Q: The target is a DUF5776 domain-containing protein from Listeria monocytogenes.

Target sequence: TLLAKLKAGKPHTPASKNTYYTENPGKIKTLVQCDLYNSVDFTASHKTGGTYPSGTIFTIAGMAKTKGGTPRLKTKSGYFLTANKKFVKKI

Starting nanobody: QVQLVESGGGLVQAGGSLRLSCAASGSISHIDSMGWYRQAPGKQRELVAAIDEDGPIGYADSVKGRFTLSRDNAKNTVYLQMNSLKPEDTAVYYCNVDYYGNYWGQGTQVTVSS

The predicted pose of the binder on its target:
């Protein structure tokens, strides 16, 4: 199913650059509520870094990727945040 | 090429509920991300709710606790359940999908009267 393919970390195409930041954006502001994870794999068991409301500013220390190539943001605290442009905006 | 059709909008009294649907046409095997946006007259379009490829969901603070985003993979359809509607929720609601490109629906009007 679509959900199963998403969980498998399916390789991304040019559409992923429209969906995700692929280079370190420096600082971002959350556009919606966002969670922080202790892994690039955003499962419930890895959701350990807290939940933050929209408008929260994070400084991004670097980029990471899932096994399937999905970009992730590494915050200064070492937790991972979504790189999805629907969720976060470079400031 | 993907086409998106929003439905479920209409006129509702404050405190009421509506369920928006966004159906994707065509053969779709993978969607990177989906979201609902809204635009009220004289305002900029704003994100209401979004879902990432591996399932995380985020909501705008103004709708958190009242709106619920869900997905039916068998129907290639995403839903926005809107409860406890307020006049300030009045807007045109747009579905947006990332799938080998960025696609927008035509919009569906939601009007909440006091």
């Amino acid at each position: 199913t679509l959900l199963a393919k998403l969980k498998a970390g399916k390789p991304h195409t040019p559409a992923s650059k429209n969906t995700y930041y692929t280079e370190n954006p420096g600082k971002i502001k959350t556009l919606v509520q966002c969670d922080l994870y202790n892994s690039v794999d955003f499962t419930a068991s890895h959701k350990t870094g807290g939940t933050y409301p929209s408008g929260t500013i994070f400084t991004i220390a670097g980029m990471a990727k899932t096994k399937g190539g999905t970009p992730r943001l590494k915050t200064k605290s070492g937790y991972f945040l979504t790189a999805n442009k629907k969720f976060v905006k470079k400031i | 090429q993907v086409q998106l059709v929003e439905s479920g909008g209409g006129l509702v009294q404050a405190g009421g509920s509506l369920r928006l649907s966004c159906a994707a046409s065509g053969s779709i095997s993978h969607i990177d991300s989906m979201g609902w946006y809204r635009q009220a007259p004289g305002k900029q379009r704003e994100l209401v709710a979004a879902i990432d490829e591996d399932g995380p969901i985020g909501y705008a603070d103004s709708v958190k606790g009242r709106f619920t985003l869900s997905r039916d993979n068998a129907k290639n359809t995403v839903y926005l359940q809107m409860n406890s509607l307020k006049p300030e929720d009045t807007a045109v609601y747009y579905c947006n999908v990332d799938y080998y490109g960025n696609y927008w629906g035509q919009g569906t009007q939601v009007t909440v009267s006091s």

A: Every structure and binding outcome here comes from computation, not from experiment.

Q: What do Gly58 to Ala in the binder's CDR2 and Asp98 to Gln in CDR3 do?

A: Computed binding goes down sharply. Asp98 hydrogen-bonds to target Thr19 and forms a salt bridge with target Lys86, while Gly58 grazes target Val32 and Phe87. The mutant has no reliable pose, so neither mutation can be singled out, and the starting design stays.

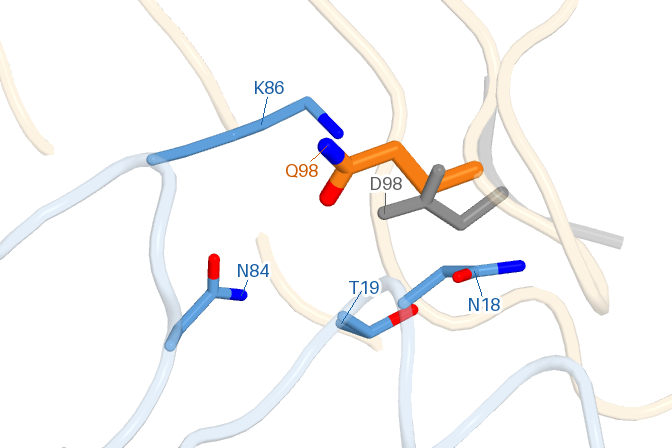
Asp98 to Gln, overlaid on the earlier pose near target Thr19 and Lys86, with the old side chain gray, the new one orange and target residues blue. Dashes in these pictures mark polar contacts in a single prediction; the text counts only contacts that most of the models share.

Q: What about Gly26 to Ser, Asp98 to Ser and Tyr100 to Glu?

A: The predicted effect is positive, and this becomes the best design so far. Ser98 hydrogen-bonds to target Thr19 and Lys86, suggesting that a small hydroxyl can replace the charge. Glu100 brushes target Ser16 and Asn18 instead of Ala15, and position 26 in CDR1 makes no lasting contact. The pose shifts, adding backbone hydrogen bonds from binder Asp32 to target Tyr20 and binder Tyr99 to target Ser16. The credit belongs to the set.

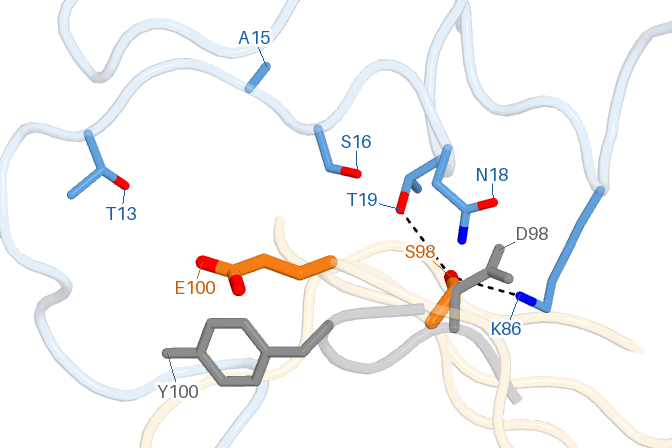
Asp98 to Ser and Tyr100 to Glu, with target Ser16, Asn18, Thr19 and Lys86.

Q: And Ile51 to Leu with Tyr99 to Ser?

A: The pair is computed to be favorable and is carried forward. Position 51 in CDR2 only skims target Phe87 either way. Ser99 keeps the backbone hydrogen bond to target Ser16 and adds one to Asn18, though binder Asp32 loses its bond to target Tyr20. A smaller side chain may let CDR3 settle closer.

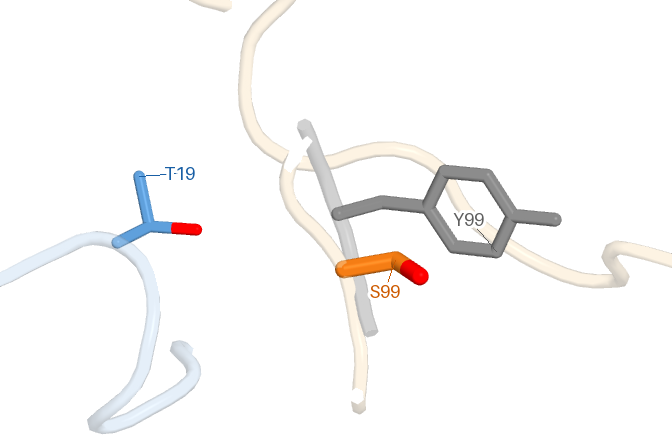
Tyr99 to Ser, with target Thr19.

Q: How do Ala50 to Gln and Tyr59 to Trp fare?

A: They are computed to be strongly unfavorable and are dropped. Ala50 rests against target Lys86 and Phe87, whereas Gln50 meets target Thr56 and Ile57 in a different pose. Position 59 loses its light contact with target Val32 and Gln33. Glutamine may suit the original spot poorly, but the tryptophan could also be responsible.

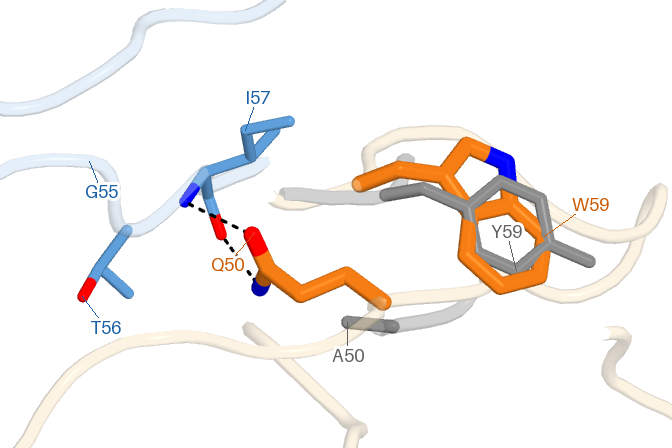
Ala50 to Gln and Tyr59 to Trp near target Thr56 and Ile57, with the old binder overlaid on the new pose.

Q: What happens with His30 to Lys and Asn96 to Asp?

A: Computed binding falls a long way, so neither is kept. Asp96 turns a hydrogen bond with target Lys86 into a salt bridge, but Lys30 in CDR1 loses the histidine's packing against target Thr13. The pose shifts, and despite some new contacts, binder Asp54 lets go of target Thr70 and Arg72. Those losses may outweigh the gains.

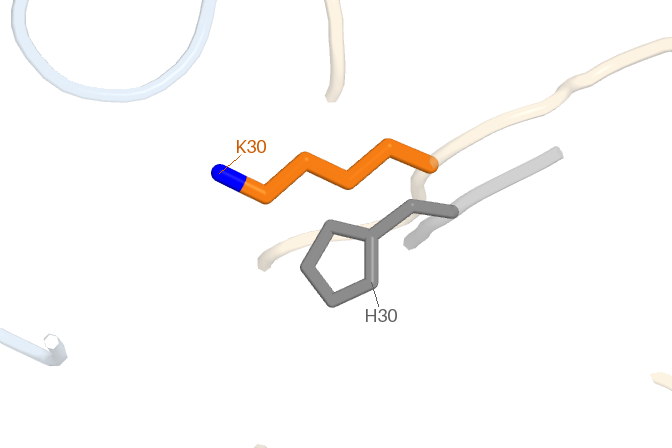
His30 to Lys, with the old binder overlaid on the new pose and no target residue close enough to draw.

Q: What of His30 to Ala, Asp54 to Leu and Gly58 to Phe?

A: The predicted effect is about neutral, and the best design so far stands. Leu54 trades hydrogen bonds to target Thr70 and Arg72 for packing against Leu6 and Lys7 in a shifted pose. Phe58 lies against target Val32, Cys34, Thr82 and Phe87, while Ala30 hardly reaches target Thr13. New packing plausibly offsets the lost polar contacts.

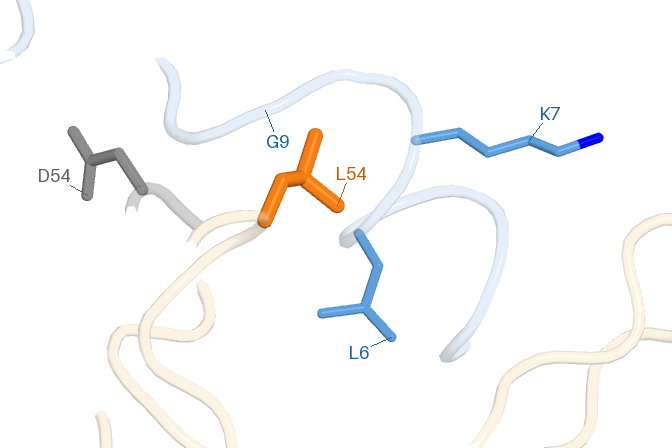
Asp54 to Leu near target Leu6 and Lys7, with the old binder overlaid on the new pose.

Q: And Glu53 to Met alone?

A: Computed binding goes up, and Met53 is kept. Neither side chain holds a steady target contact in this comparison, so the benefit may be indirect. As the pose shifts, its CDR2 neighbor Asp54 gains a salt bridge with target Arg72, and binder Pro56 settles against target Phe87.

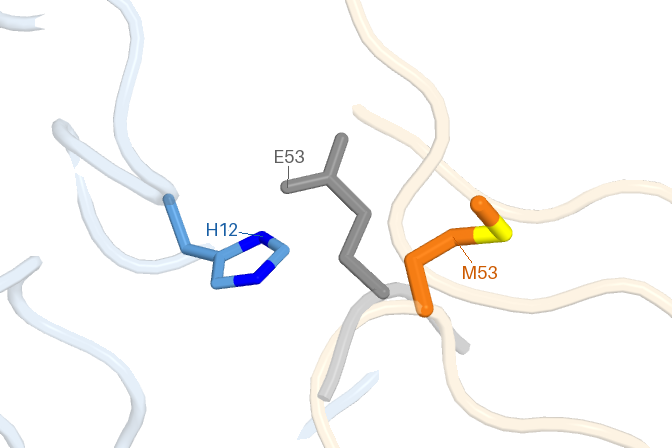
Glu53 to Met, with target His12.

Q: What does Glu100 to Asp do?

A: Computed binding is essentially unchanged, so Glu100 stays. The shorter acid loses the backbone hydrogen bond to target Asn18, as does binder Ser99. New packing, including binder Tyr37 against target Lys86, may compensate.

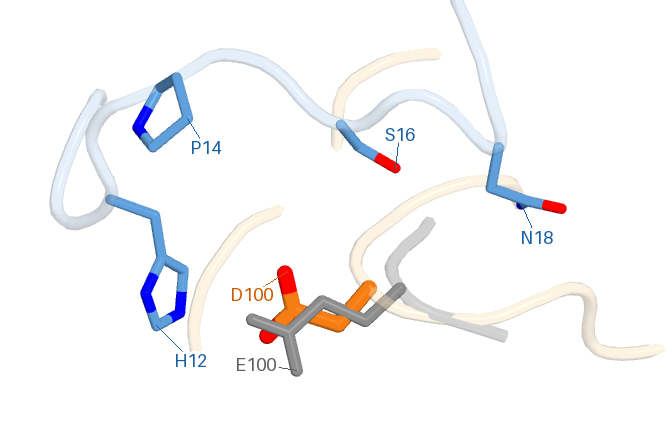
Glu100 to Asp, with target Ser16 and Asn18.

Q: How about Asp32 to Asn, Ala50 to Tyr and Asn96 to Asp?

A: The predicted effect is negative, and the mutant is set aside. Asn32 keeps the contacts with target Thr19 and Tyr20, and Tyr50 those with target Lys86 and Phe87. Asp96 again forms a salt bridge with that lysine, but the pose shifts, breaking hydrogen bonds from binder Ser33 to target Asn84 and binder Ser98 to target Lys86. That network may matter more than an added charge pair.

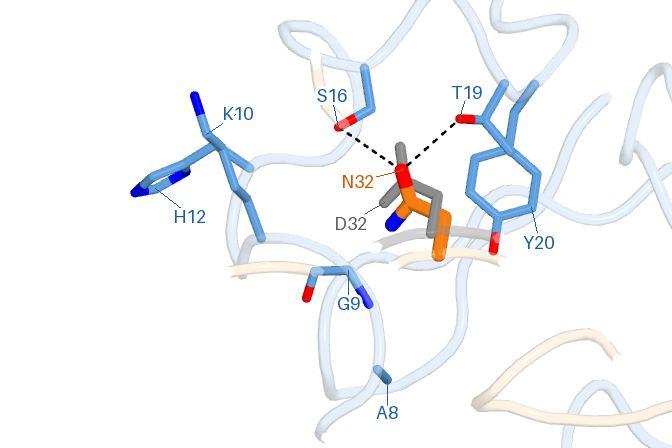
Asp32 to Asn, with target His12, Thr19 and Tyr20.

Q: What follows from Ser99 to Gly and Glu100 to His?

A: This mutant is computed to be favorable and becomes the best design so far. Both positions keep their backbone hydrogen bonds, Gly99 to target Ser16 and Asn18, and His100 to target Asn18. A shift in pose brings binder Tyr37, Leu47 and Asn102 against target Lys86, Phe87 and Asn18, respectively. Glycine's flexibility or the removal of a charge might allow this fit.

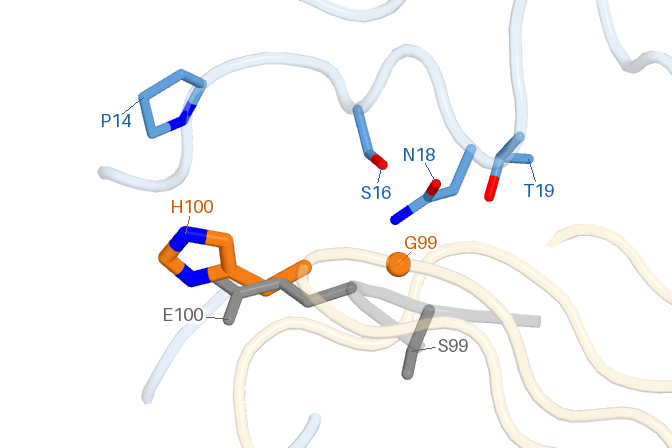
Ser99 to Gly and Glu100 to His, with target Ser16 and Asn18.

Q: And Ile31 to Trp with Tyr59 to Asp?

A: The predicted effect is strongly negative, and both are discarded. Ile31 in CDR1 has no stable target contact, and Tyr59 only grazes target Val32. The mutant cannot be placed with confidence, and the contacts do not explain the loss.

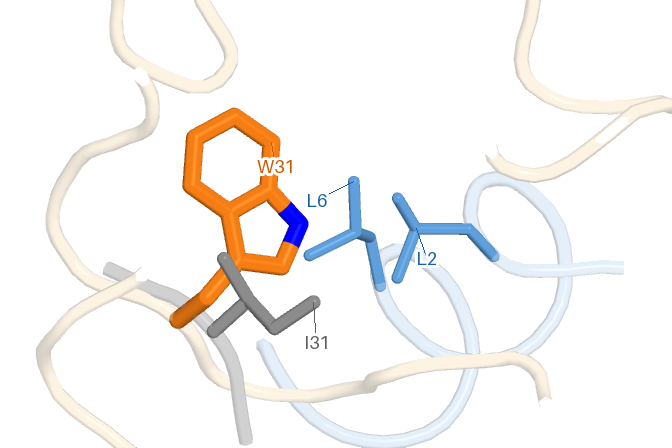
Ile31 to Trp, overlaid on the earlier pose near target Leu2 and Leu6.

Q: What about Ser33 to Arg?

A: Computed binding drops steeply, so Ser33 stays. This CDR1 serine hydrogen-bonds to target Asn84 and sits against Lys86. No dependable pose emerges for the mutant, but a long, positive side chain probably crowds the site and repels the lysine.

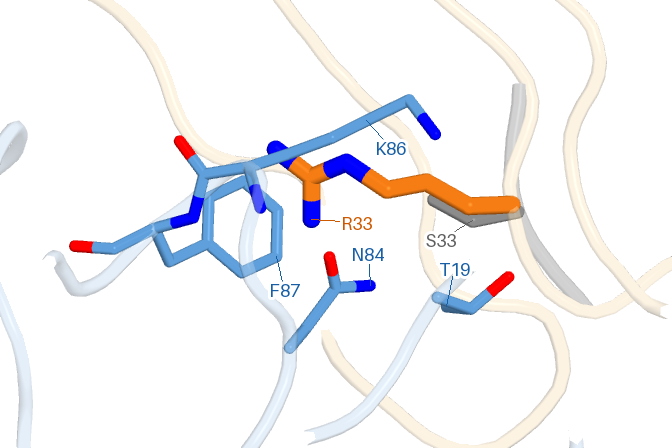
Ser33 to Arg, overlaid on the earlier pose near target Asn84 and Lys86.

Q: How does Asp52 to Trp fare?

A: It is computed to be highly unfavorable and is not kept. Asp52 in CDR2 hydrogen-bonds to target Tyr20 and Asn84. A bulky indole cannot accept hydrogen bonds as a carboxylate does, which may be why the mutant finds no convincing pose.

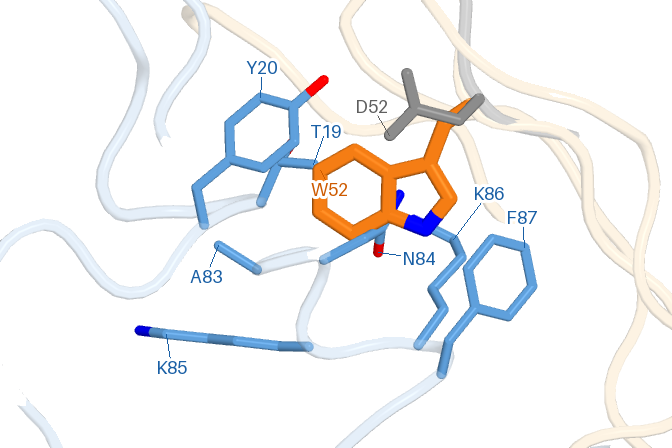
Asp52 to Trp, overlaid on the earlier pose near target Tyr20 and Asn84.

Q: What do Asp54 to Gly and Ser98 to Asp do?

A: Computed binding goes far down, and neither is adopted. Asp98 regains its salt bridge with target Lys86, but Gly54 gives up target Thr70 and Arg72 and merely brushes Phe42. The shifted pose also loses the packing of binder Leu47 and Asn102. Unlike the earlier leucine, glycine offers little in exchange for Asp54's contacts, though either mutation may contribute.

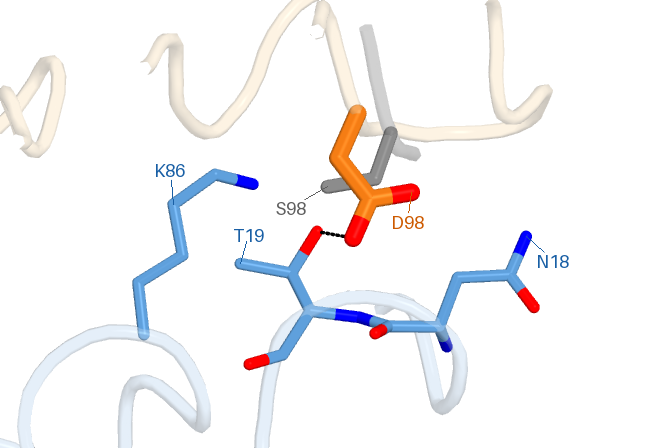
Ser98 to Asp, with target Asn18, Thr19 and Lys86.

Q: And Gly99 to Glu?

A: The predicted effect is negative, so Gly99 remains. Glu99 keeps the backbone hydrogen bond to target Ser16 but loses the one to Asn18. Tyrosine here also lacks that bond, while serine and glycine make it, suggesting that small residues position the backbone better.

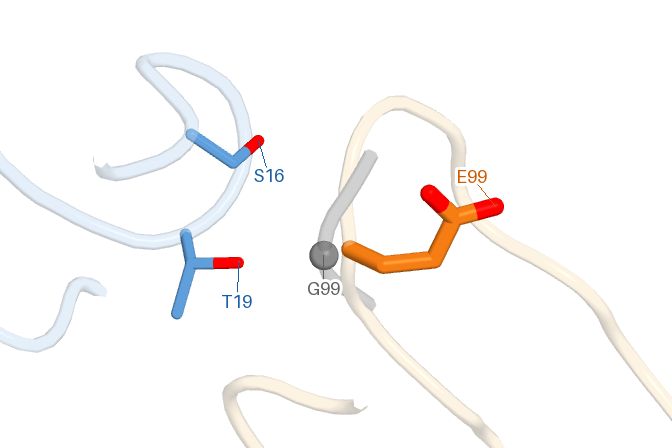
Gly99 to Glu, with target Ser16 and Thr19.

Q: What comes of Asp52 to Glu, Ser98 to Asp and His100 to Tyr?

A: Together they are computed to be very unfavorable, and none is retained. Glu52 forms a salt bridge with target Arg72, but binder Asp54 loses its own, and position 52 no longer hydrogen-bonds to target Asn84. Asp98 pairs with target Lys86, Tyr100 keeps its backbone bond, and binder Leu47 and Asn102 again lose their packing. The longer acid may compete with Asp54, although Asp98 is also suspect.

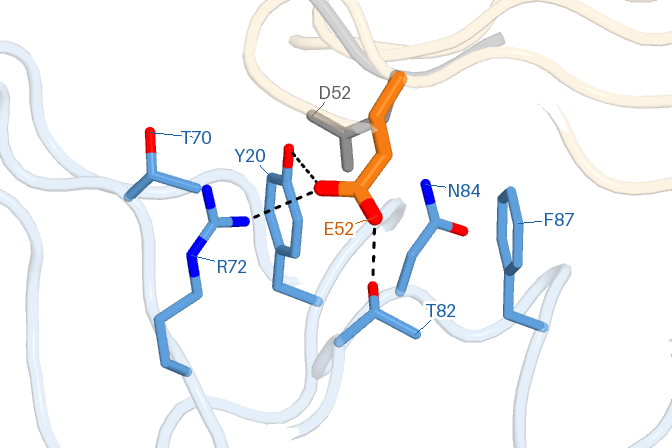
Asp52 to Glu, with target Tyr20, Arg72, Thr82 and Asn84.

Q: What about Ile28 to Phe?

A: Computed binding holds roughly level, and Ile28 stays. This CDR1 isoleucine skims target Lys5, whereas phenylalanine leans on target Leu2. Extra contact with that helix appears to add little.

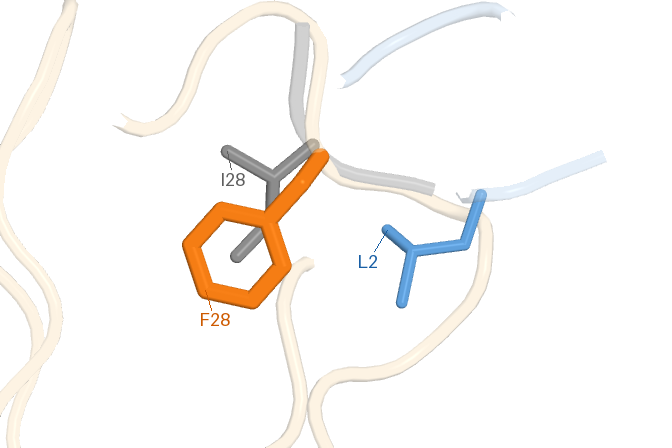
Ile28 to Phe, with target Leu2.

Q: Which design is best overall?

A: It is the one carrying Gly26 to Ser, Ile51 to Leu, Glu53 to Met, Asp98 to Ser, Tyr99 to Gly and Tyr100 to His. Its predicted binding is far better than the start's, with a confidently modelled interface in which Met53 now rests against target Leu6.

Final sequence: QVQLVESGGGLVQAGGSLRLSCAASSSISHIDSMGWYRQAPGKQRELVAALDMDGPIGYADSVKGRFTLSRDNAKNTVYLQMNSLKPEDTAVYYCNVSGHGNYWGQGTQVTVSS

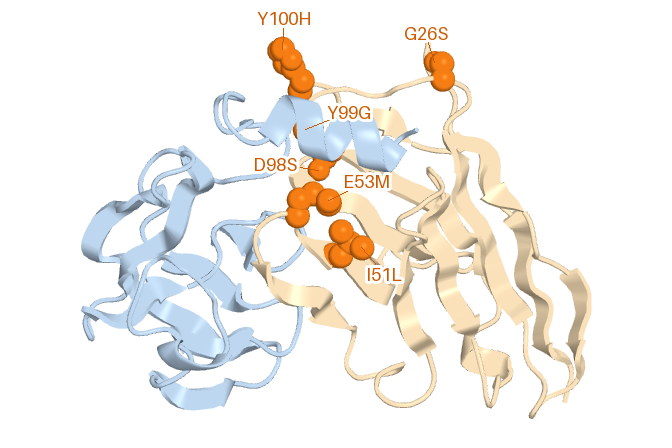
The whole final complex, with the target pale blue, the binder pale orange and side chains that differ from the start as orange spheres.

Q: What does this target want from a binder?

A: The predictions favor compact, neutral residues around target Lys86: Ser33, Ala50, Asn96 and Ser98. In CDR2 they favor short acids, with Asp52 bonding to target Tyr20 and Asn84, and Asp54 to target Thr70 and Arg72, separated by methionine rather than glutamate. A small residue at binder position 99 appears to help the CDR3 backbone reach target Ser16 and Asn18, while nonpolar binder Leu47, Ala50 and Pro56 cover target Phe87.

On the binder, they disfavor arginine at 33, tryptophan at 52 and glutamate at 99. Mutants introducing aspartate at 96 or 98 also lose predicted binding despite a salt bridge with target Lys86, though always alongside other mutations. Overall, the predictions favor preserving the hydrogen-bond network over adding charge pairs or bulk.